# Mutating a minibinder against a MaoC-like domain-containing protein

The target is a MaoC-like domain-containing protein from Alcaligenaceae.

Target sequence: MQPPRQLAAADLAVGQVVAQREIRLDAQAFAQFAALTGDAHPIHYDAGYAQRQGLRAPIAHGLLLVAISALGATPLSAQLHDAMVAMVDVEAVFMRPVYVDETVQCVYRVAQIEHVAKGRSKTTIEVSIHTTDAPPDAARQAHCVVHLTFLLKTHLQG

Starting binder sequence: METEDEYIVRFAREVLAEYGHYDPELAERVRRLLAAGDRPSAMAQARRLERRAYQRISEDFPLAGL

The two are predicted to dock like this:
Amino acid sequence: MQPPRQLAAADLAVGQVVAQREIRLDAQAFAQFAALTGDAHPIHYDAGYAQRQGLRAPIAHGLLLVAISALGATPLSAQLHDAMVAMVDVEAVFMRPVYVDETVQCVYRVAQIEHVAKGRSKTTIEVSIHTTDAPPDAARQAHCVVHLTFLLKTHLQG
Amino acid sequence: METEDEYIVRFAREVLAEYGHYDPELAERVRRLLAAGDRPSAMAQARRLERRAYQRISEDFPLAGL
């Protein structure tokens, strides 16, 4: 398979939705993340513990939500191989829990493009993560918002 | 396709509608900047309002990021 058409920061626009993905976060996903990271906090697997905290069920690790926001999980990542200089920052805000067995949608939108020296642009992708059980007009009620900031070439040599 | 200016206006209006009550003074500033046509400033202030709303919501669910 030929590599996809390559993009640079100049091919992106603020406000543009550049990717979406949907993923069900079941107990096995929680357990795999716990095993990988060593984060075995009972809030992620023990229903009784979660209920004592006022939660209806075990919840996803906040860092699992950040991990599933990775740009590499989207087709856009492959289109940026030539332009990618660095990933420079990740910032997340956790607003609502994601419960075991919920399906989430991640929406990737260009939040900011800042042109900087050496023909590069700092490009921030906002990833909004919300459950698919919510009405479409509740898009602003994200459970987690992640900002991924990359340093990209502004243009490719072409 | 939506232009950047059209996106800014829609974004700011959506933030005002959903999050304006978290900081009424900041919400009014966003409205004034939109009315003045100052899109870059309106966007910047709408993002501040959005971030304050996120922080306030996060305080109501302190375990969500655990």

All structures here were predicted, and every statement about binding was computed from them rather than measured.

1. E50W made the modelled interaction far weaker. In the third helix of the binder, E50 had formed a salt bridge with target R140 while lying close to the like-charged target E126. Tryptophan removed that possible repulsion, but it also gave up the salt bridge and added a bulky ring. The mutant could not be placed reliably on the target, so it was unclear which change mattered. The starting design remained the parent sequence.

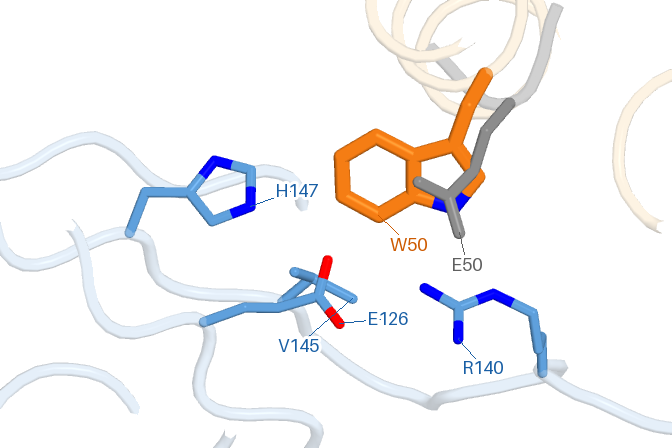
The E50W site with target E126, R140, V145 and H147, showing the old side chain in gray, the new one in orange and target residues in blue. Dashes in these pictures mark polar contacts in a single prediction; the text counts only contacts that most of the models share.

2. With E14D, in the first helix, the modelled interaction stayed about the same. Binder E14 had formed a salt bridge with target R140, which aspartate, one carbon shorter, only grazed. The bridge from binder E50 to the same arginine disappeared too. Losing both at no clear cost suggested that these charge pairs contributed little. The mutation was not kept.

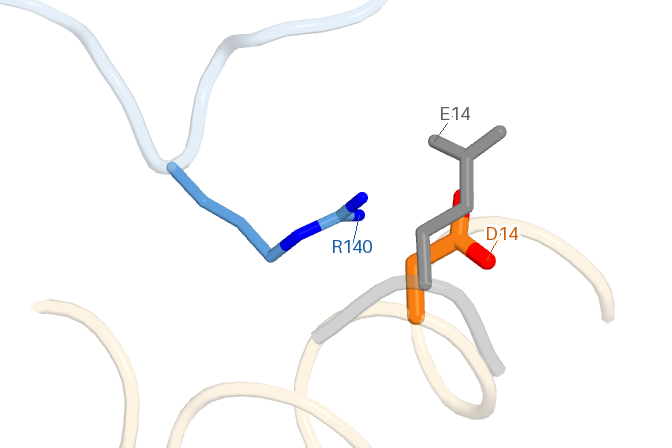
Binder mutation E14D beside target R140.

3. The modelled interaction weakened with Y7L. The tyrosine, in the binder's first helix, had rested against target V14, G15 and R109, whereas leucine reached only G15. Binder E4 also lost its contact with target V14, and binder E14 and Y19 lost theirs with target R140. A broad ring probably covered this stretch of the target better than a short, branched chain could. The parent sequence was retained.

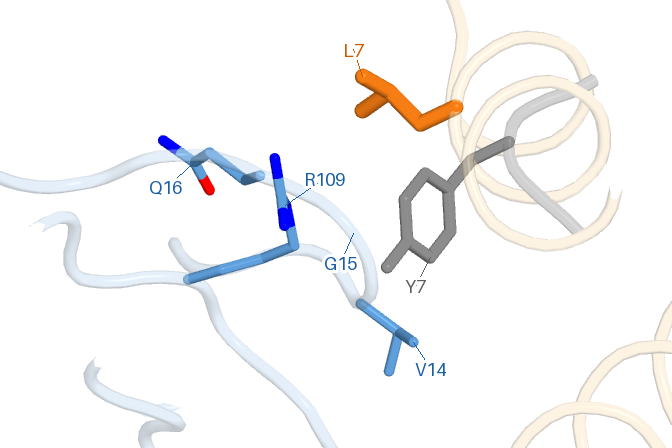
Binder mutation Y7L with target V14, G15, Q16 and R109.

4. A64F gave a weaker modelled interaction and was discarded. In the binder's C-terminal loop, A64 had nestled against target F94, R96 and P97. Phenylalanine merely brushed target I59, G62 and F94, and contacts changed elsewhere: binder R47 moved from target A111 to Q112, and binder Y19 left target R140. The ring was apparently too large for the space that the methyl group had filled.

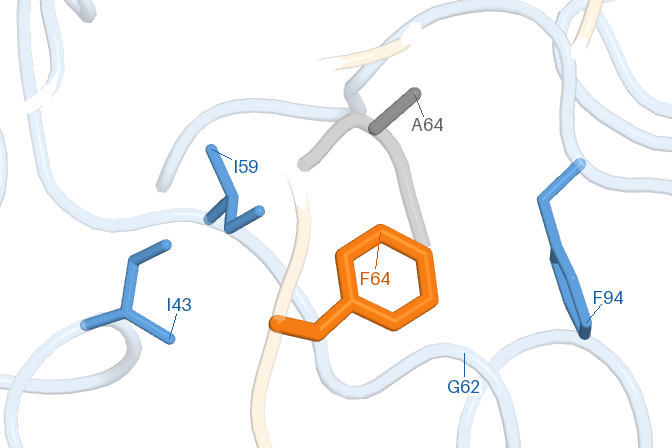
A64F with target I43, I59, G62 and F94, with the old binder laid onto the new pose.

5. Y7H left the modelled interaction weaker than that of the parent sequence. Histidine still touched target V14 and G15 but did not reach R109, and the same contacts from binder E4, E14 and Y19 vanished as with leucine. A small, polar ring seemed unable to substitute for the longer tyrosine, so Y7 stayed.

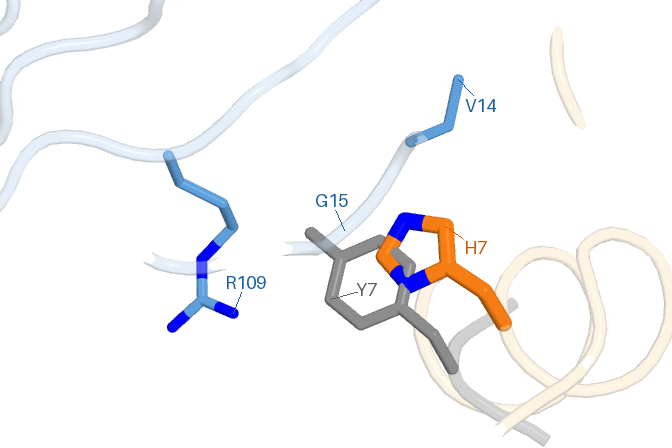
Binder mutation Y7H with target V14, G15 and R109.

6. R51M strengthened the modelled interaction. In the third helix, binder R51 had made a salt bridge with target E91, while methionine lay against target V93 instead. Binder R47 also traded its contacts with target A111, including a backbone hydrogen bond, for a hydrogen bond to Q112. Exposed salt bridges compete with water, so covering a nonpolar valine may have been worth more than the charge pair. This mutant became the parent sequence.

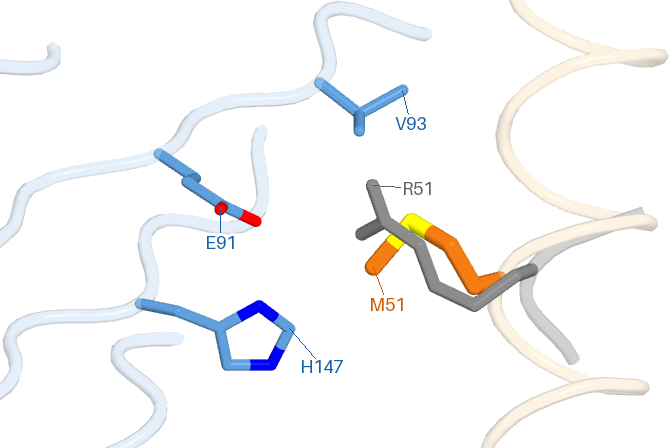
Binder mutation R51M with target E91, V93 and H147.

7. After E18N, the modelled interaction was essentially unchanged. Binder E18, in the first helix, had leaned on target R140, and the shorter, neutral asparagine made no consistent contact with the target. As with E14D, a contact with this arginine appeared dispensable. The parent sequence kept E18.

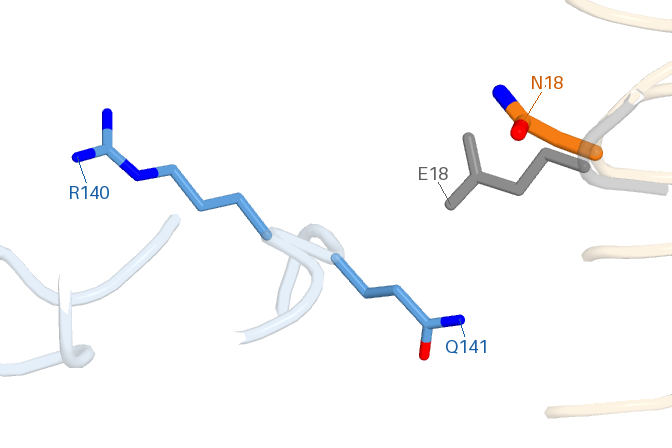
Binder mutation E18N near target R140 and Q141.

8. A64H made the modelled interaction weaker. Histidine kept the alanine's contacts with target F94, R96 and P97, reached M95, and formed a hydrogen bond to the F94 backbone. Binder M51 also gained contacts with target E91 and H147. These additions did not explain the result, although histidine, like phenylalanine, may have strained a site suited to a small residue. The mutation was dropped.

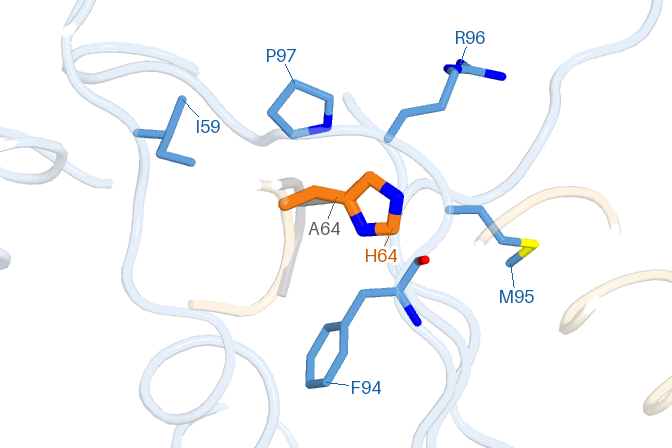
Binder mutation A64H with target I59, F94, M95, R96 and P97.

9. The modelled interaction became much weaker with Y54V. From the binder's third helix, Y54 had covered a nonpolar patch made of target V93, M95 and V145. The valine mutant had no dependable predicted position on the target. Valine is short and is also a poor helix former, so it may have left the patch uncovered, unsettled the helix, or both. Y54 was retained.

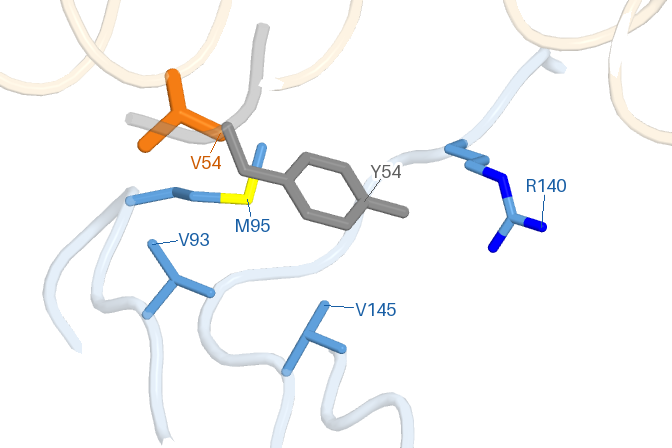
Binder mutation Y54V with target V93, M95, R140 and V145.

10. Together, Y7R, I57Q and L66I greatly weakened the modelled interaction. Binder R7 lost the tyrosine's contacts and only skimmed target A13. In the third helix, Q57 still met target M95, but with a polar side chain in place of a nonpolar one. At the binder's C-terminus, I66 kept the leucine's contacts with target H41 and I43 and added a backbone hydrogen bond to G62. The earlier mutants made the loss of Y7 a plausible contributor, but the three effects could not be separated. None was carried forward.

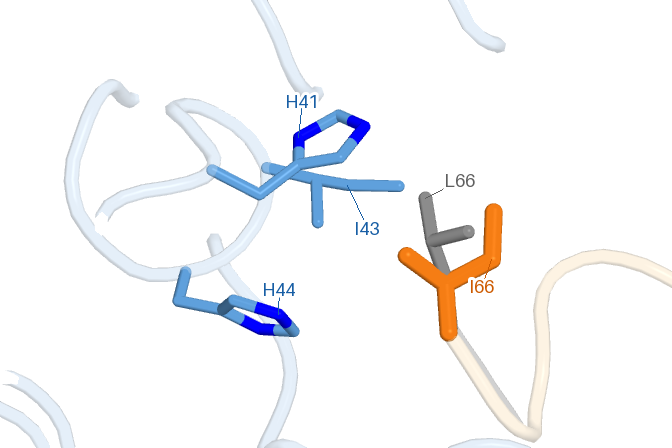
L66I, one of this mutant's changes, with target H41, I43 and H44.

11. The combination of M51Q, Y54L and A64S produced a weaker modelled interaction. Binder Q51 made only glancing contact with target V93, where methionine had sat firmly. L54 reached the same three target residues as tyrosine, and S64 stayed against target R96 and P97 while hydrogen bonding to the F94 backbone. Reduced nonpolar coverage was a possible cause, though no single mutation could be blamed. The parent sequence was unchanged.

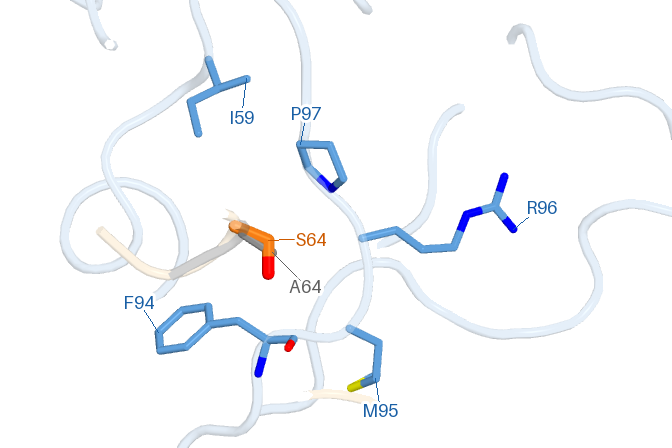
A64S, one of this mutant's changes, with target I59, F94, M95, R96 and P97.

12. With Y7F, E18Q and L66A, the modelled interaction was far weaker. Binder F7 held target G15 and R109 but lost V14, and Q18 left target R140 for a faint contact with Q141. A66 kept target I43 and gained the backbone hydrogen bond to G62, but no longer reached H41. Binder M51 also lost target V93, and binder R47 its hydrogen bond to target Q112. Several small losses may have added up, and the set was rejected.

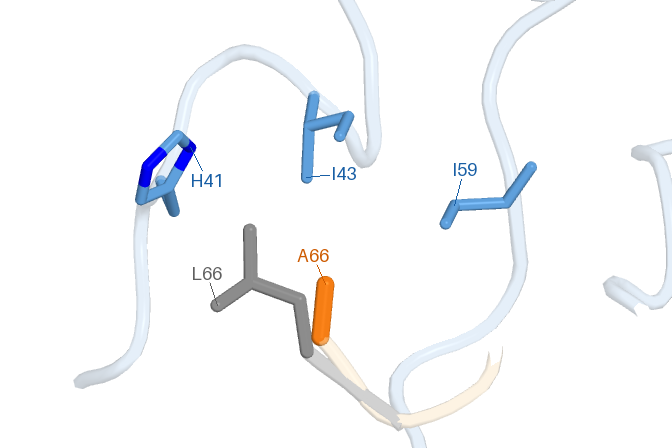
L66A, one of this mutant's changes, with target H41, I43 and I59.

13. L66S on its own weakened the modelled interaction. Like alanine, serine touched target I43 and formed the backbone hydrogen bond to G62 while losing H41. That bond had now appeared in three mutants, all predicted to be weaker, so it did not seem to offset their losses. Leucine probably suited this site by covering both H41 and I43, and it was kept.

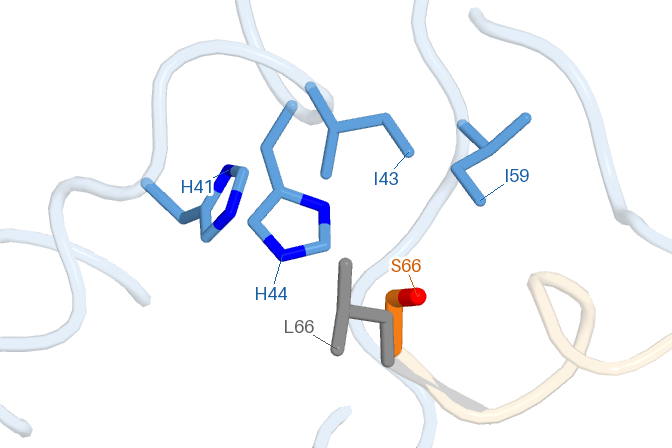
Binder mutation L66S with target H41, I43, H44 and I59.

14. M43L gave a stronger modelled interaction. Binder M43, in the third helix, had only just reached target V14 and A111, whereas leucine settled against V14. Binder R47 gained contact with target A111 and binder M51 with target H147. Binder Y7 lost its contact with target R109, and binder R10 moved away from that like charge. The branched, less flexible leucine may have seated the helix more snugly. This mutant became the parent sequence.

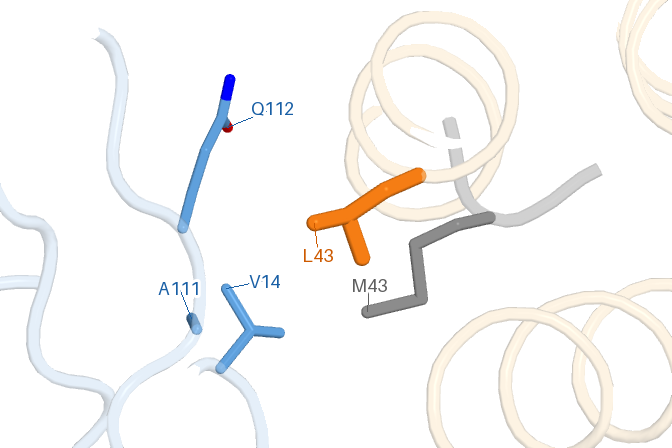
Binder mutation M43L with target V14, A111 and Q112.

15. The modelled interaction grew stronger with E4P, E18N and Q55R. In the third helix, binder R55 kept the glutamine's contact with target V93 and added a salt bridge to E91, the partner once used by binder R51. Near the start of the first helix, P4 touched target V14 more lightly than glutamate had. Binder N18 and E14 both lost their salt bridges to target R140, while binder Y7 and R10 were again close to target R109. Since E18N alone had made no clear difference in an earlier parent sequence, the new salt bridge was an attractive explanation, but it was never isolated. All three mutations were carried forward.

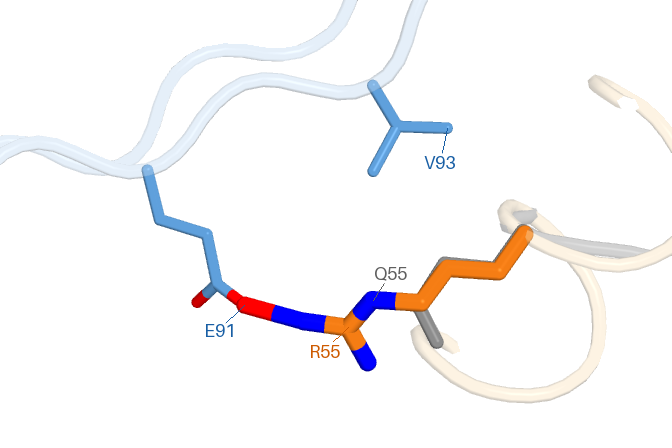
Q55R, one of this mutant's changes, with target E91 and V93.

16. F61S left the modelled interaction about where it was. In the C-terminal loop of the parent sequence, F61 had rested on target M95. Serine kept a contact with M95 and added a hydrogen bond to its backbone, which may have offset the loss of the ring. The mutation was not adopted.

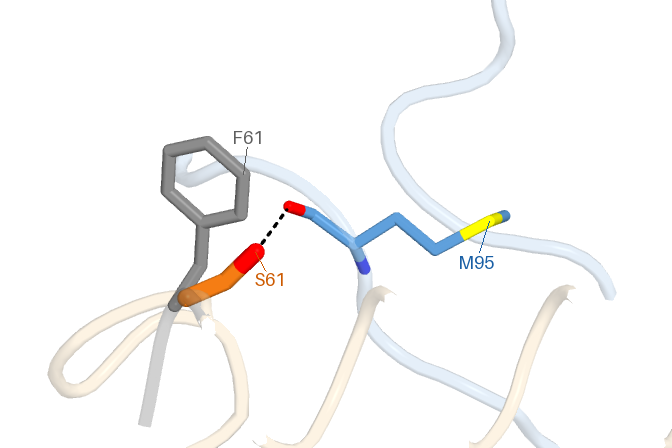
Binder mutation F61S beside target M95.

The best design was mutant 15, which carried E4P, E18N, M43L, R51M and Q55R. Its interface was predicted with confidence, and its modelled interaction was far stronger than that of the starting design.

Final binder sequence: METPDEYIVRFAREVLANYGHYDPELAERVRRLLAAGDRPSALAQARRLEMRAYRRISEDFPLAGL

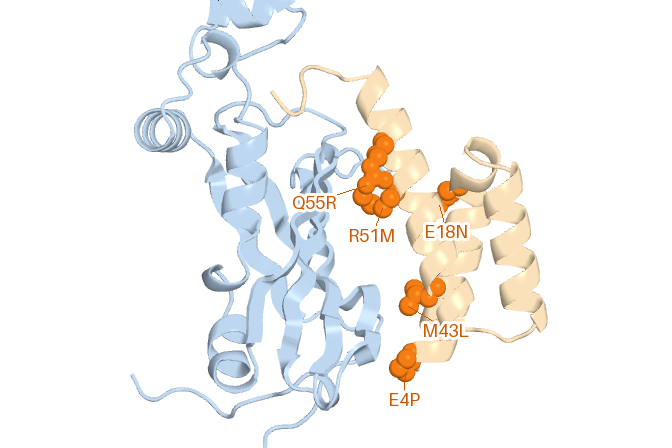
The whole final complex, with the target in pale blue, the binder in pale orange and the side chains that differ from the start as orange spheres.

Against this target, the predictions favored nonpolar coverage from the binder's third helix: Y54 over target V93, M95 and V145, methionine at position 51, and leucine at position 43 against target V14. In the best design, binder R55 paired with target E91 and binder R47 hydrogen bonded to target Q112, although neither was tested alone. On either side, the predictions favored tyrosine at binder position 7 against target V14, G15 and R109, a small alanine at position 64 against target F94, R96 and P97, and leucine at position 66 against target H41 and I43.

The predictions disfavored rings at binder position 64, tryptophan at 50, valine at 54, serine at 66, and leucine or histidine at 7. Binder positions 14, 18 and 61 tolerated the single changes tried, and salt bridges to target R140 appeared optional. Overall, side chains whose size and shape matched the target's surface seemed to matter more to predicted binding than extra hydrogen bonds.